# Minibinder design against a tail assembly chaperone

This site on a tail assembly chaperone posed a mixed chemical problem. Its mostly helical surface set leucine, valine and aromatic side chains among arginines and lysines, so a binder had to cover nonpolar surface while accommodating positive charge close by.

Target sequence: MDAGDATGGSRVLAGLIDKFGGAILADLLQYYRVDLRDLFSEEDPISPRFVLALVLCLPKDGAFYAERRGGQQYRGWDEDRYGLADIYDAIQAGNHILMLANRDPNKPKPQAPKPYPRPEDTEKKTAAPKPGSFAAMVVAAKKATRERKERESA

Starting minibinder, 93 residues: SDDDDEDVEELKKIAKKIKDPDKAFDFANEIFIDDMFSEEAAELALFAIKPFKDSEDKELLQDLLDLLRLINQVLTDDPEVKKVIKAVKKRLK

The predicted pose of the binder on its target:
């Protein structure tokens, strides 16, 4: 039995499992204590539509939404965590200003502080979509539009 | 931005050429699942599947509903998405 049969003919669930299956499995176990592999249970299979309903309710700081954003580096990054990173940056900038204001002009300037690391900083470049795929069509269309606009602007 | 609007219009031209409902759904599903935070991807996916909301094919209608619920998470409070969802639900009973 392949994954398509287990999803009850849901092409949406099949696509989600193909791309995000590990993250969905982790989140369903963590937040609902539901095992995604029970889609394949012979004794008491769970409904694919029930799985979709749970996926729709998954929290934004979990593994599924992290993968949707580009990878597991985004796990745990909600608005509160971005706010804390911004506060950290502001404190470090204030400390730097104090160091500059009290520096010995005969010594090297203190280095500017590095920003608190954010998940965007480690974003990996994605592999190019497979030729002939719908994703490749989207990428090609977006590129053609940008190149045409650049020629018109010249 | 203006560049994103032109990209969407070019992709809508591609979507209009797809007359097979299953291929239109596959196009929309692939586009949206590839970039599920993008309002542009969600709008394009909606545009591609909307013509088939009145289909007699109940399997297709169920696939449409599944995708529309995901689209609704991105295009929150969009009355067109909610209207299409209601139309599909009515046909599924």
């Amino acid at each position: 039995m392949d994954a398509g049969d287990a999803t009850g003919g849901s092409r949406v669930l099949a696509g989600l499992i193909d791309k995000f299956g590990g993250a969905i499995l982790a989140d369903l176990l963590q937040y609902y204590r539901v095992d995604l592999r029970d889609l394949f249970s012979e004794e008491d299979p769970i409904s694919p539509r029930f799985v979709l309903a749970l996926v729709l309710c998954l929290p934004k700081d979990g593994a599924f939404y992290a993968e949707r954003r580009g990878g597991q580096q985004y796990r745990g990054w909600d608005e509160d965590r971005y706010g804390l990173a911004d506060i950290y940056d502001a404190i470090q900038a204030g400390n730097h200003i104090l160091m500059l204001a009290n520096r010995d002009p005969n010594k090297p300037k203190p280095q500017a502080p590095k920003p608190y690391p954010r998940p965007e900083d480690t974003e990996k470049k994605t592999a190019a979509p497979k030729p002939g795929s719908f994703a490749a069509m989207v990428v090609a269309a977006k590129k053609a539009t940008r190149e045409r606009k650049e020629r018109e602007s010249a | 931005s203006d560049d994103d609007d032109e990209d969407v219009e070019e992709l809508k031209k591609i979507a209009k050429k797809i007359k097979d409902p299953d291929k239109a759904f596959d196009f929309a599903n692939e586009i949206f699942i590839d970039d599920m935070f993008s309002e542009e991807a969600a709008e394009l996916a909606l545009f591609a599947i909307k013509p088939f909301k009145d289909s007699e094919d109940k399997e297709l209608l169920q696939d449409l509903l599944d995708l529309l619920r995901l689209i609704n998470q991105v295009l929150t409070d969009d009355p067109e998405v909610k209207k299409v969802i209601k139309a599909v639900k009515k046909r599924l009973k």

All structures and binding effects described here, however plausible, were computed rather than measured. Each trial made one replacement in the reference, meaning the best design up to that point.

## Helix 2 and the following loop

With I33D, the binder was predicted to rank below the reference. Binder Ile33 had rested against target Gly15, Leu16 and Lys19, whereas aspartate reached only Lys19. Nearby, binder Asn29 lost its hydrogen bond to the target's Arg11 backbone, and binder Asp34 lost its hydrogen bond and salt bridge to Lys19. A short, charged side chain probably covered this patch poorly and unsettled its neighbours.

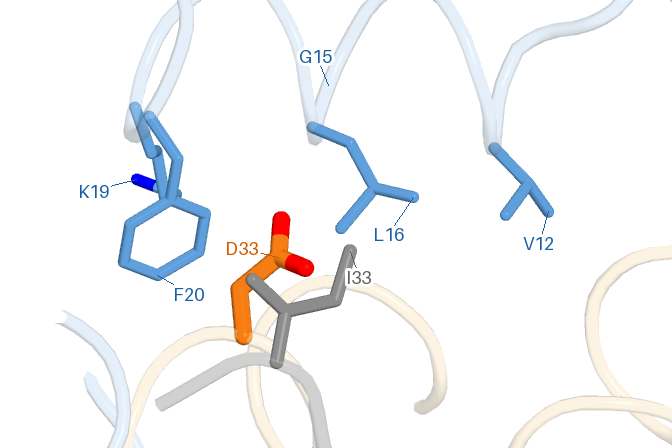
I33D beside target Gly15, Leu16 and Lys19, with the old side chain in gray, the new one in orange and target residues in blue. Only one of the repeated predictions is pictured each time, with dashes for its possible hydrogen bonds; some don't hold up in repeat predictions, and the text doesn't count them.

Against this target, the E30Q variant was modelled to be about as good a binder as the reference. Binder Glu30 had no stable partner, while glutamine formed a hydrogen bond to the backbone of target Gly132. An exposed hydrogen bond competes with water, which may explain why it added so little.

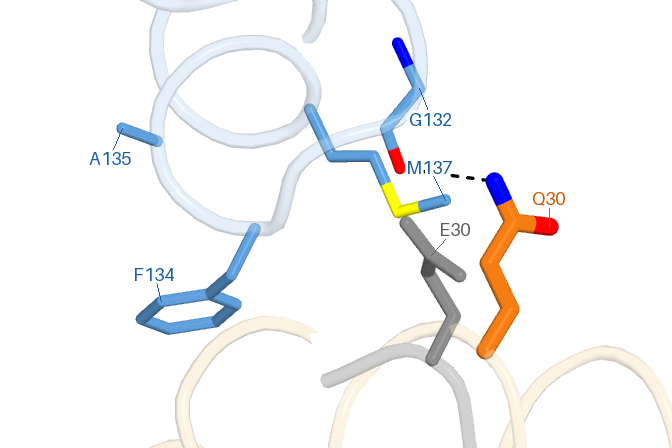
E30Q with target Gly132, Phe134, Ala135 and Met137.

D22N appeared inconsequential for predicted binding. The salt bridge from binder Asp22 to target Arg11 became a hydrogen bond. Binder Asp26 and Asp63 also paired with that arginine, so a neutral partner here was probably enough.

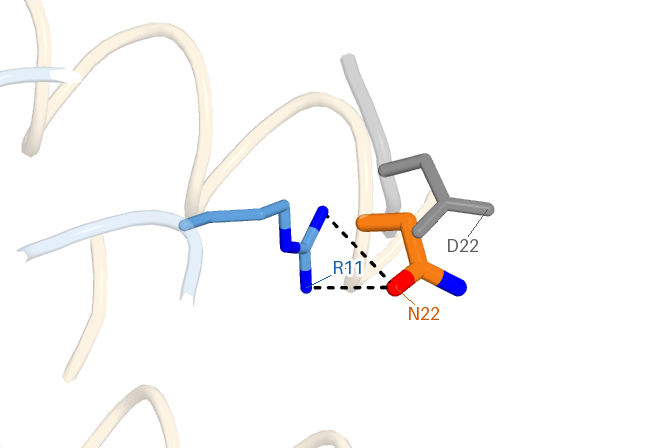
D22N beside target Arg11.

For the F37T variant, the computed strength of binding grew, and it became the reference. In the binder's loop, Phe37 had lain against target Tyr65, Arg68 and Arg69, of which threonine kept only Arg69. Elsewhere, binder Leu11 and Phe27 gained contact with target Met137, while binder Asp66 lost its salt bridge to target Arg49. Removing the bulky ring may have let the binder settle differently, though the contacts did not establish the cause.

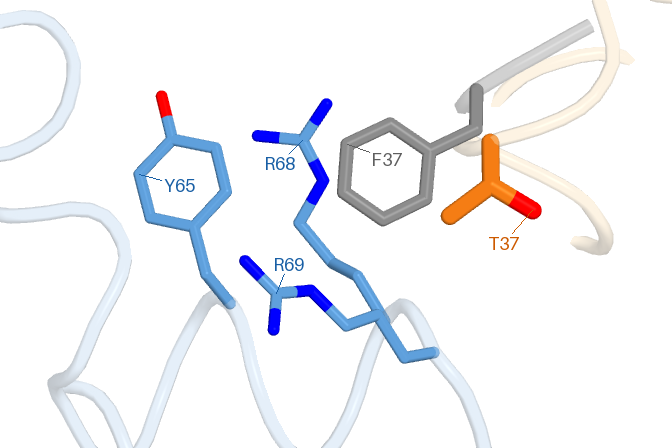
F37T with target Tyr65, Arg68 and Arg69.

As I read the prediction, I33W was a large loss for binding. Tryptophan met target Phe20 but gave up isoleucine's place against Gly15, Leu16 and Lys19. Binder Asn29 and Asp34 again lost their hydrogen bonds, and binder Ala41 parted from target Phe134. Since both a small acid and a large aromatic fared worse, this position seemed to need isoleucine's size and shape as well as its nonpolar character.

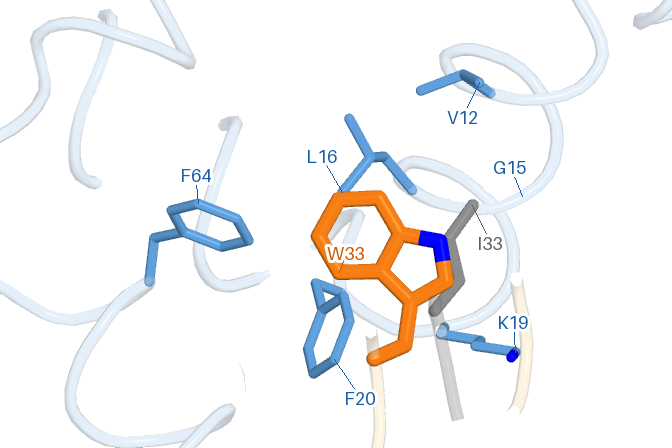
I33W among target Gly15, Leu16, Lys19 and Phe20.

## Helix 1 and the acids around target Arg11

With L11M, the binder was expected to rank alongside the reference. Methionine in binder helix 1 touched target Met137 and Ala141 just as leucine had, suggesting that either nonpolar side chain could cover this surface.

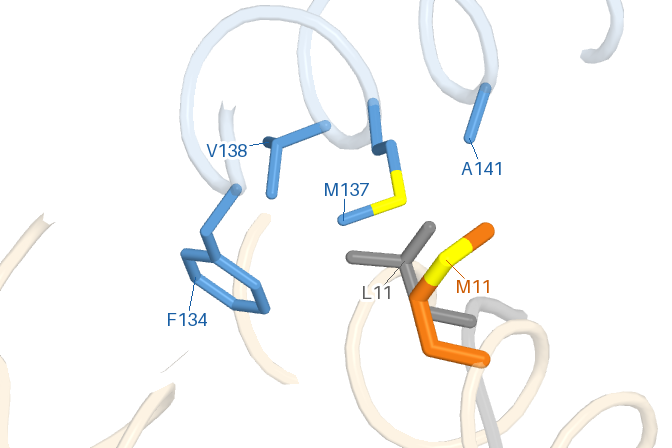
L11M with target Phe134, Met137, Val138 and Ala141.

The D26S variant was predicted to bind the target about as well as the reference. Serine in binder helix 2 only grazed target Arg11, where aspartate had made a salt bridge. As at position 22, the remaining acids probably made this charge dispensable.

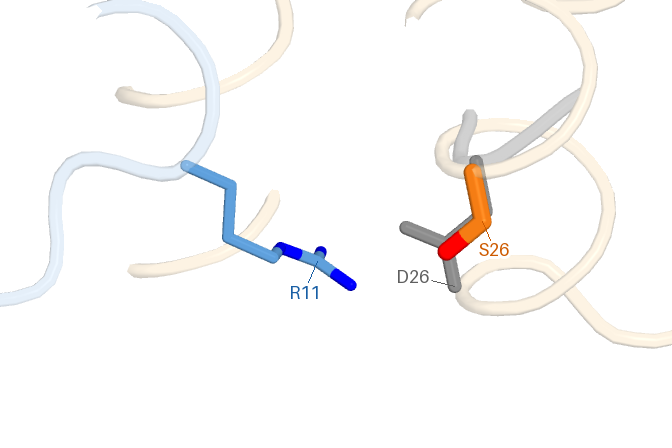
D26S beside target Arg11.

D63N appeared to make little difference to modelled binding. In binder helix 4, asparagine gave up the salt bridge to target Arg11 but still lay against that residue and bonded to its backbone. It also formed a hydrogen bond to the backbone of target Gly9, and binder Asp66 regained its salt bridge to target Arg49. These gains may have offset the lost charge pairing.

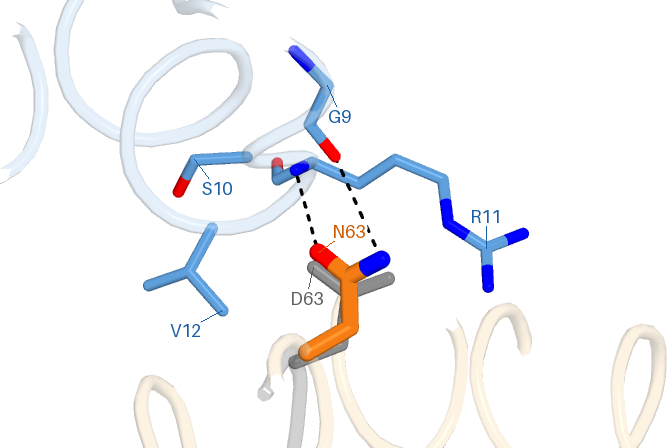
D63N with target Gly9, Ser10, Arg11 and Val12.

For the D63Y variant, the predicted strength of binding shrank. Tyrosine spread across target Gly9, Ser10 and Arg11 and bonded to the Gly9 backbone, but lost both the salt bridge and the backbone hydrogen bond to Arg11. Because asparagine had shed the same charge without penalty, the missing backbone bond or the ring's bulk was the likelier cause.

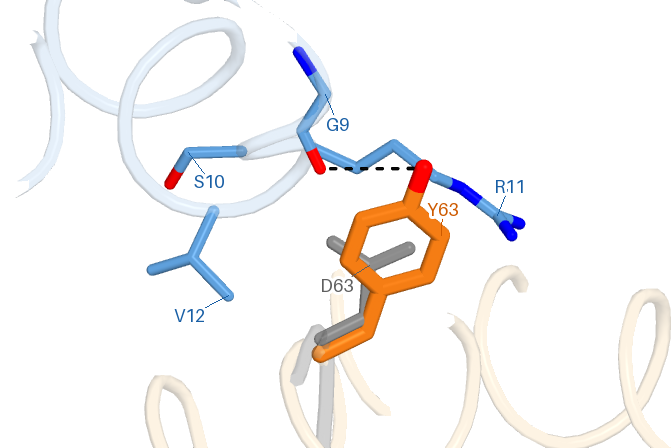
D63Y with target Gly9, Ser10, Arg11 and Val12.

## Helix 4 and the target's aliphatic patch

On my reading of the models, L70F was a gain for binding, and it joined F37T in the reference. Binder Leu70 had touched target Leu16 and Leu56. Phenylalanine kept those partners and extended to Val12, Leu52 and Val55. The larger ring probably filled the nonpolar space between these target helices more completely, shielding more of it from water.

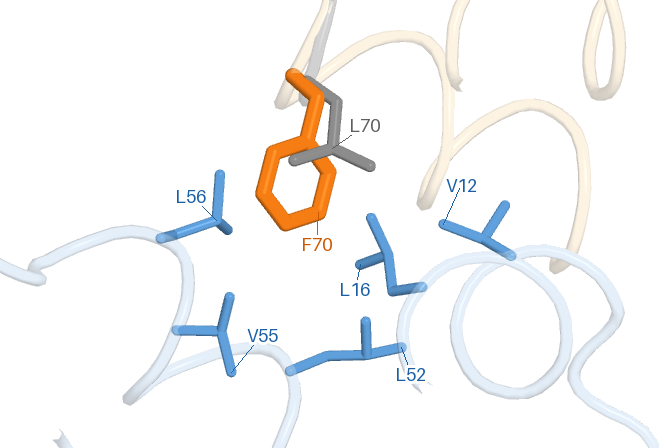
L70F among target Val12, Leu16, Leu52, Val55 and Leu56.

With D66N, the binder's computed standing was about level with the new reference. Binder Asp66 had made a hydrogen bond to target Ser10 and, in this reference, a salt bridge to Arg49. Asparagine lost both but stayed against target Val12 and Leu52, suggesting that those polar links contributed little on balance.

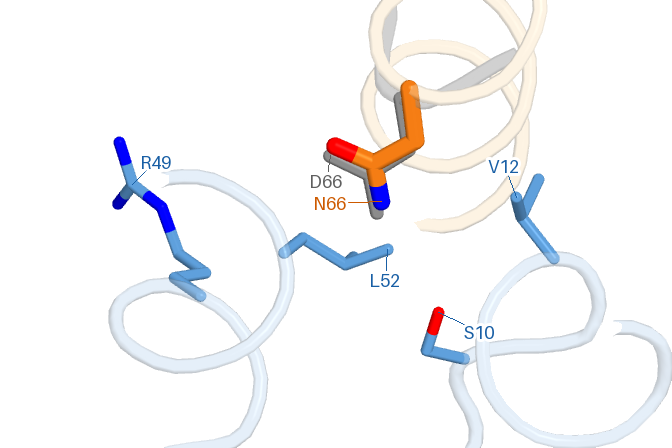
D66N with target Ser10, Val12, Arg49 and Leu52.

## The periphery and the rim of the patch

The K83E variant was, by prediction, about as good a binder as the reference. Neither lysine nor glutamate at this position in binder helix 5 held a lasting contact with the target, consistent with the indifference to charge reversal.

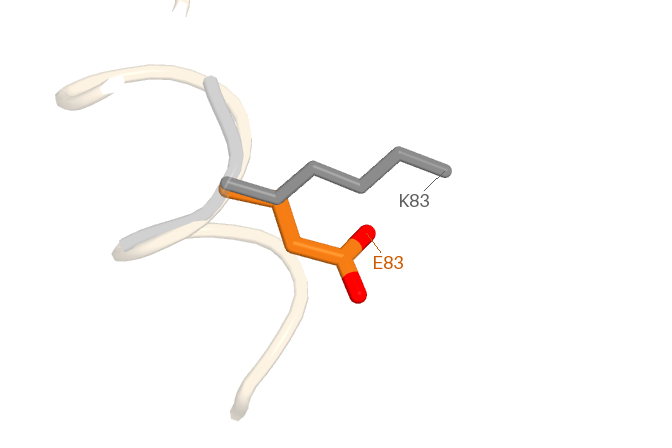
K83E, with no target residue near enough to be drawn.

F27L appeared neutral for predicted binding. Phe27 in binder helix 2 had leaned on target Met137, whereas leucine merely brushed Ala141. Binder Leu11 picked up contact with target Val138, which may have compensated.

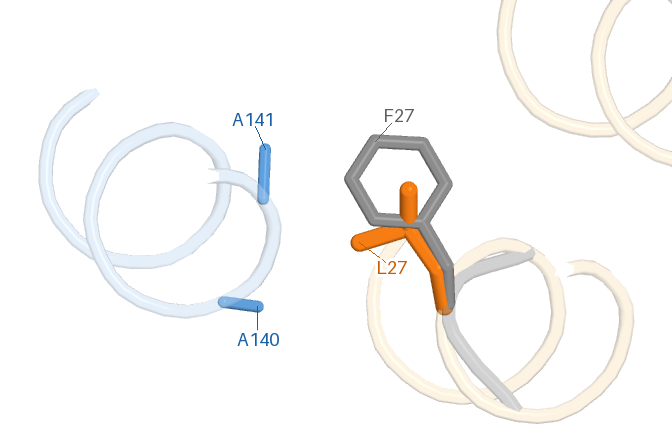
F27L near target Ala140 and Ala141, with the old binder laid onto the new pose.

For the D66Q variant, the modelled strength of binding persisted. Glutamine kept the hydrogen bond to target Ser10 and the contacts with Val12 and Leu52, but not the Arg49 salt bridge. Binder Asp63 also lost its backbone hydrogen bond to target Arg11, which cautioned against blaming that bond alone for the D63Y result.

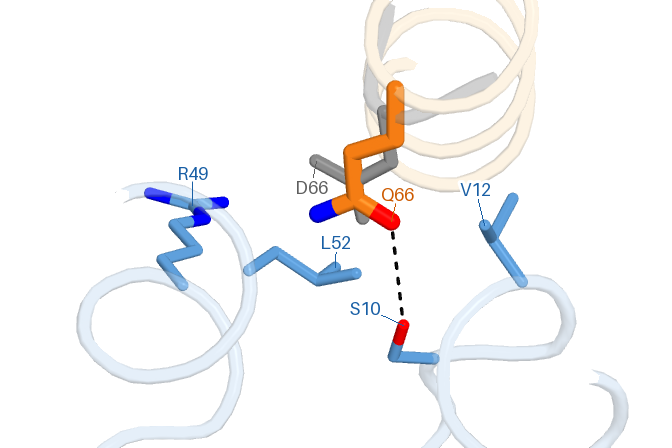
D66Q with target Ser10, Val12, Arg49 and Leu52.

To my eye, E10R was a non-event for predicted binding. Glu10 in binder helix 1 had only skimmed target Ala141 and Arg148, and arginine only skimmed Ala141. The position was probably too peripheral for its charge to matter.

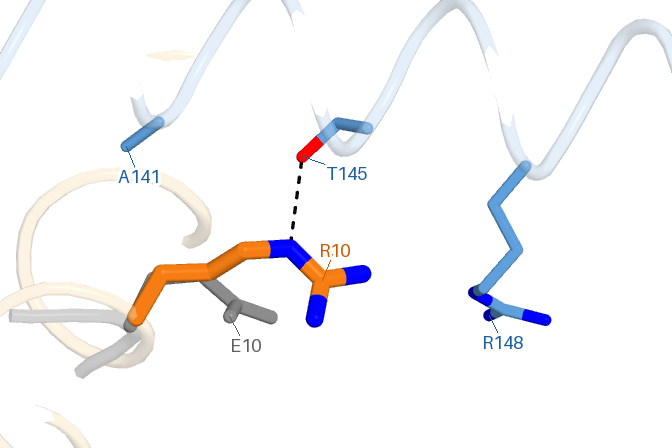
E10R near target Ala141, Thr145 and Arg148.

With E40R, the binder was expected to stand alongside the reference. Glu40 in binder helix 3 had made marginal contact with target Phe134, and arginine found no stable partner. Binder Ala41 lost contact with Phe134 while binder Leu11 gained target Val138, apparently an even exchange.

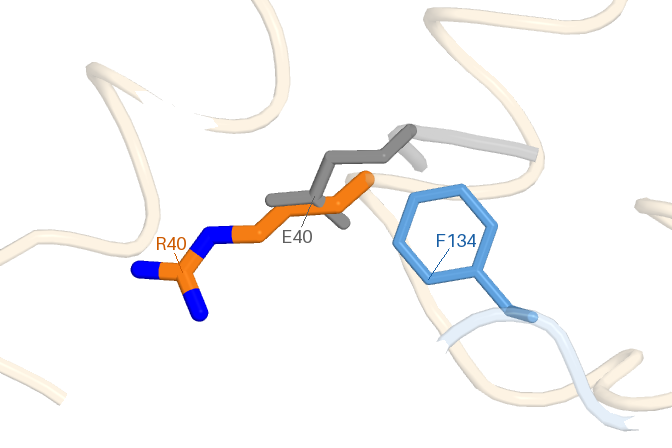
E40R near target Phe134.

## The interface as a whole

The best design carried F37T and L70F. It was predicted to bind far better than the starting design, and its interface was modelled with confidence.

Final sequence: SDDDDEDVEELKKIAKKIKDPDKAFDFANEIFIDDMTSEEAAELALFAIKPFKDSEDKELLQDLLDLLRFINQVLTDDPEVKKVIKAVKKRLK

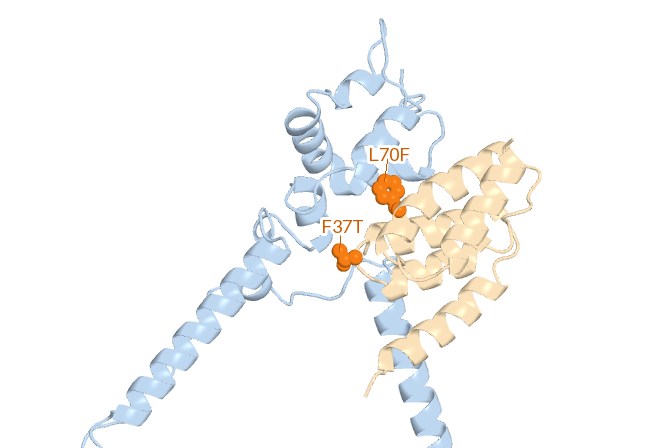
The final complex, with the target in pale blue, the binder in pale orange and the F37T and L70F side chains as orange spheres.

The predictions favored nonpolar side chains matched to the space available. Binder position 70 did better with phenylalanine, spanning the target patch around Val12, Leu16 and Leu56, while position 33 did best with isoleucine against target Gly15, Leu16 and Lys19. In the loop, a small, polar threonine at position 37 was preferred to phenylalanine. Binder Phe25, Met36 and Leu67 added nonpolar contact, and Asn29, Asp34 and Gln73 supplied hydrogen bonds, though none of these was tested by replacement.

Around target Arg11, the models tolerated losing the charge at binder position 22, 26 or 63 singly, but combined losses were not tried. Position 66 accepted aspartate or either amide, and peripheral charge reversals offered no predicted benefit. Overall, the predictions favored keeping a compact polar residue at position 63 and avoiding tyrosine there, as well as aspartate and especially tryptophan at position 33.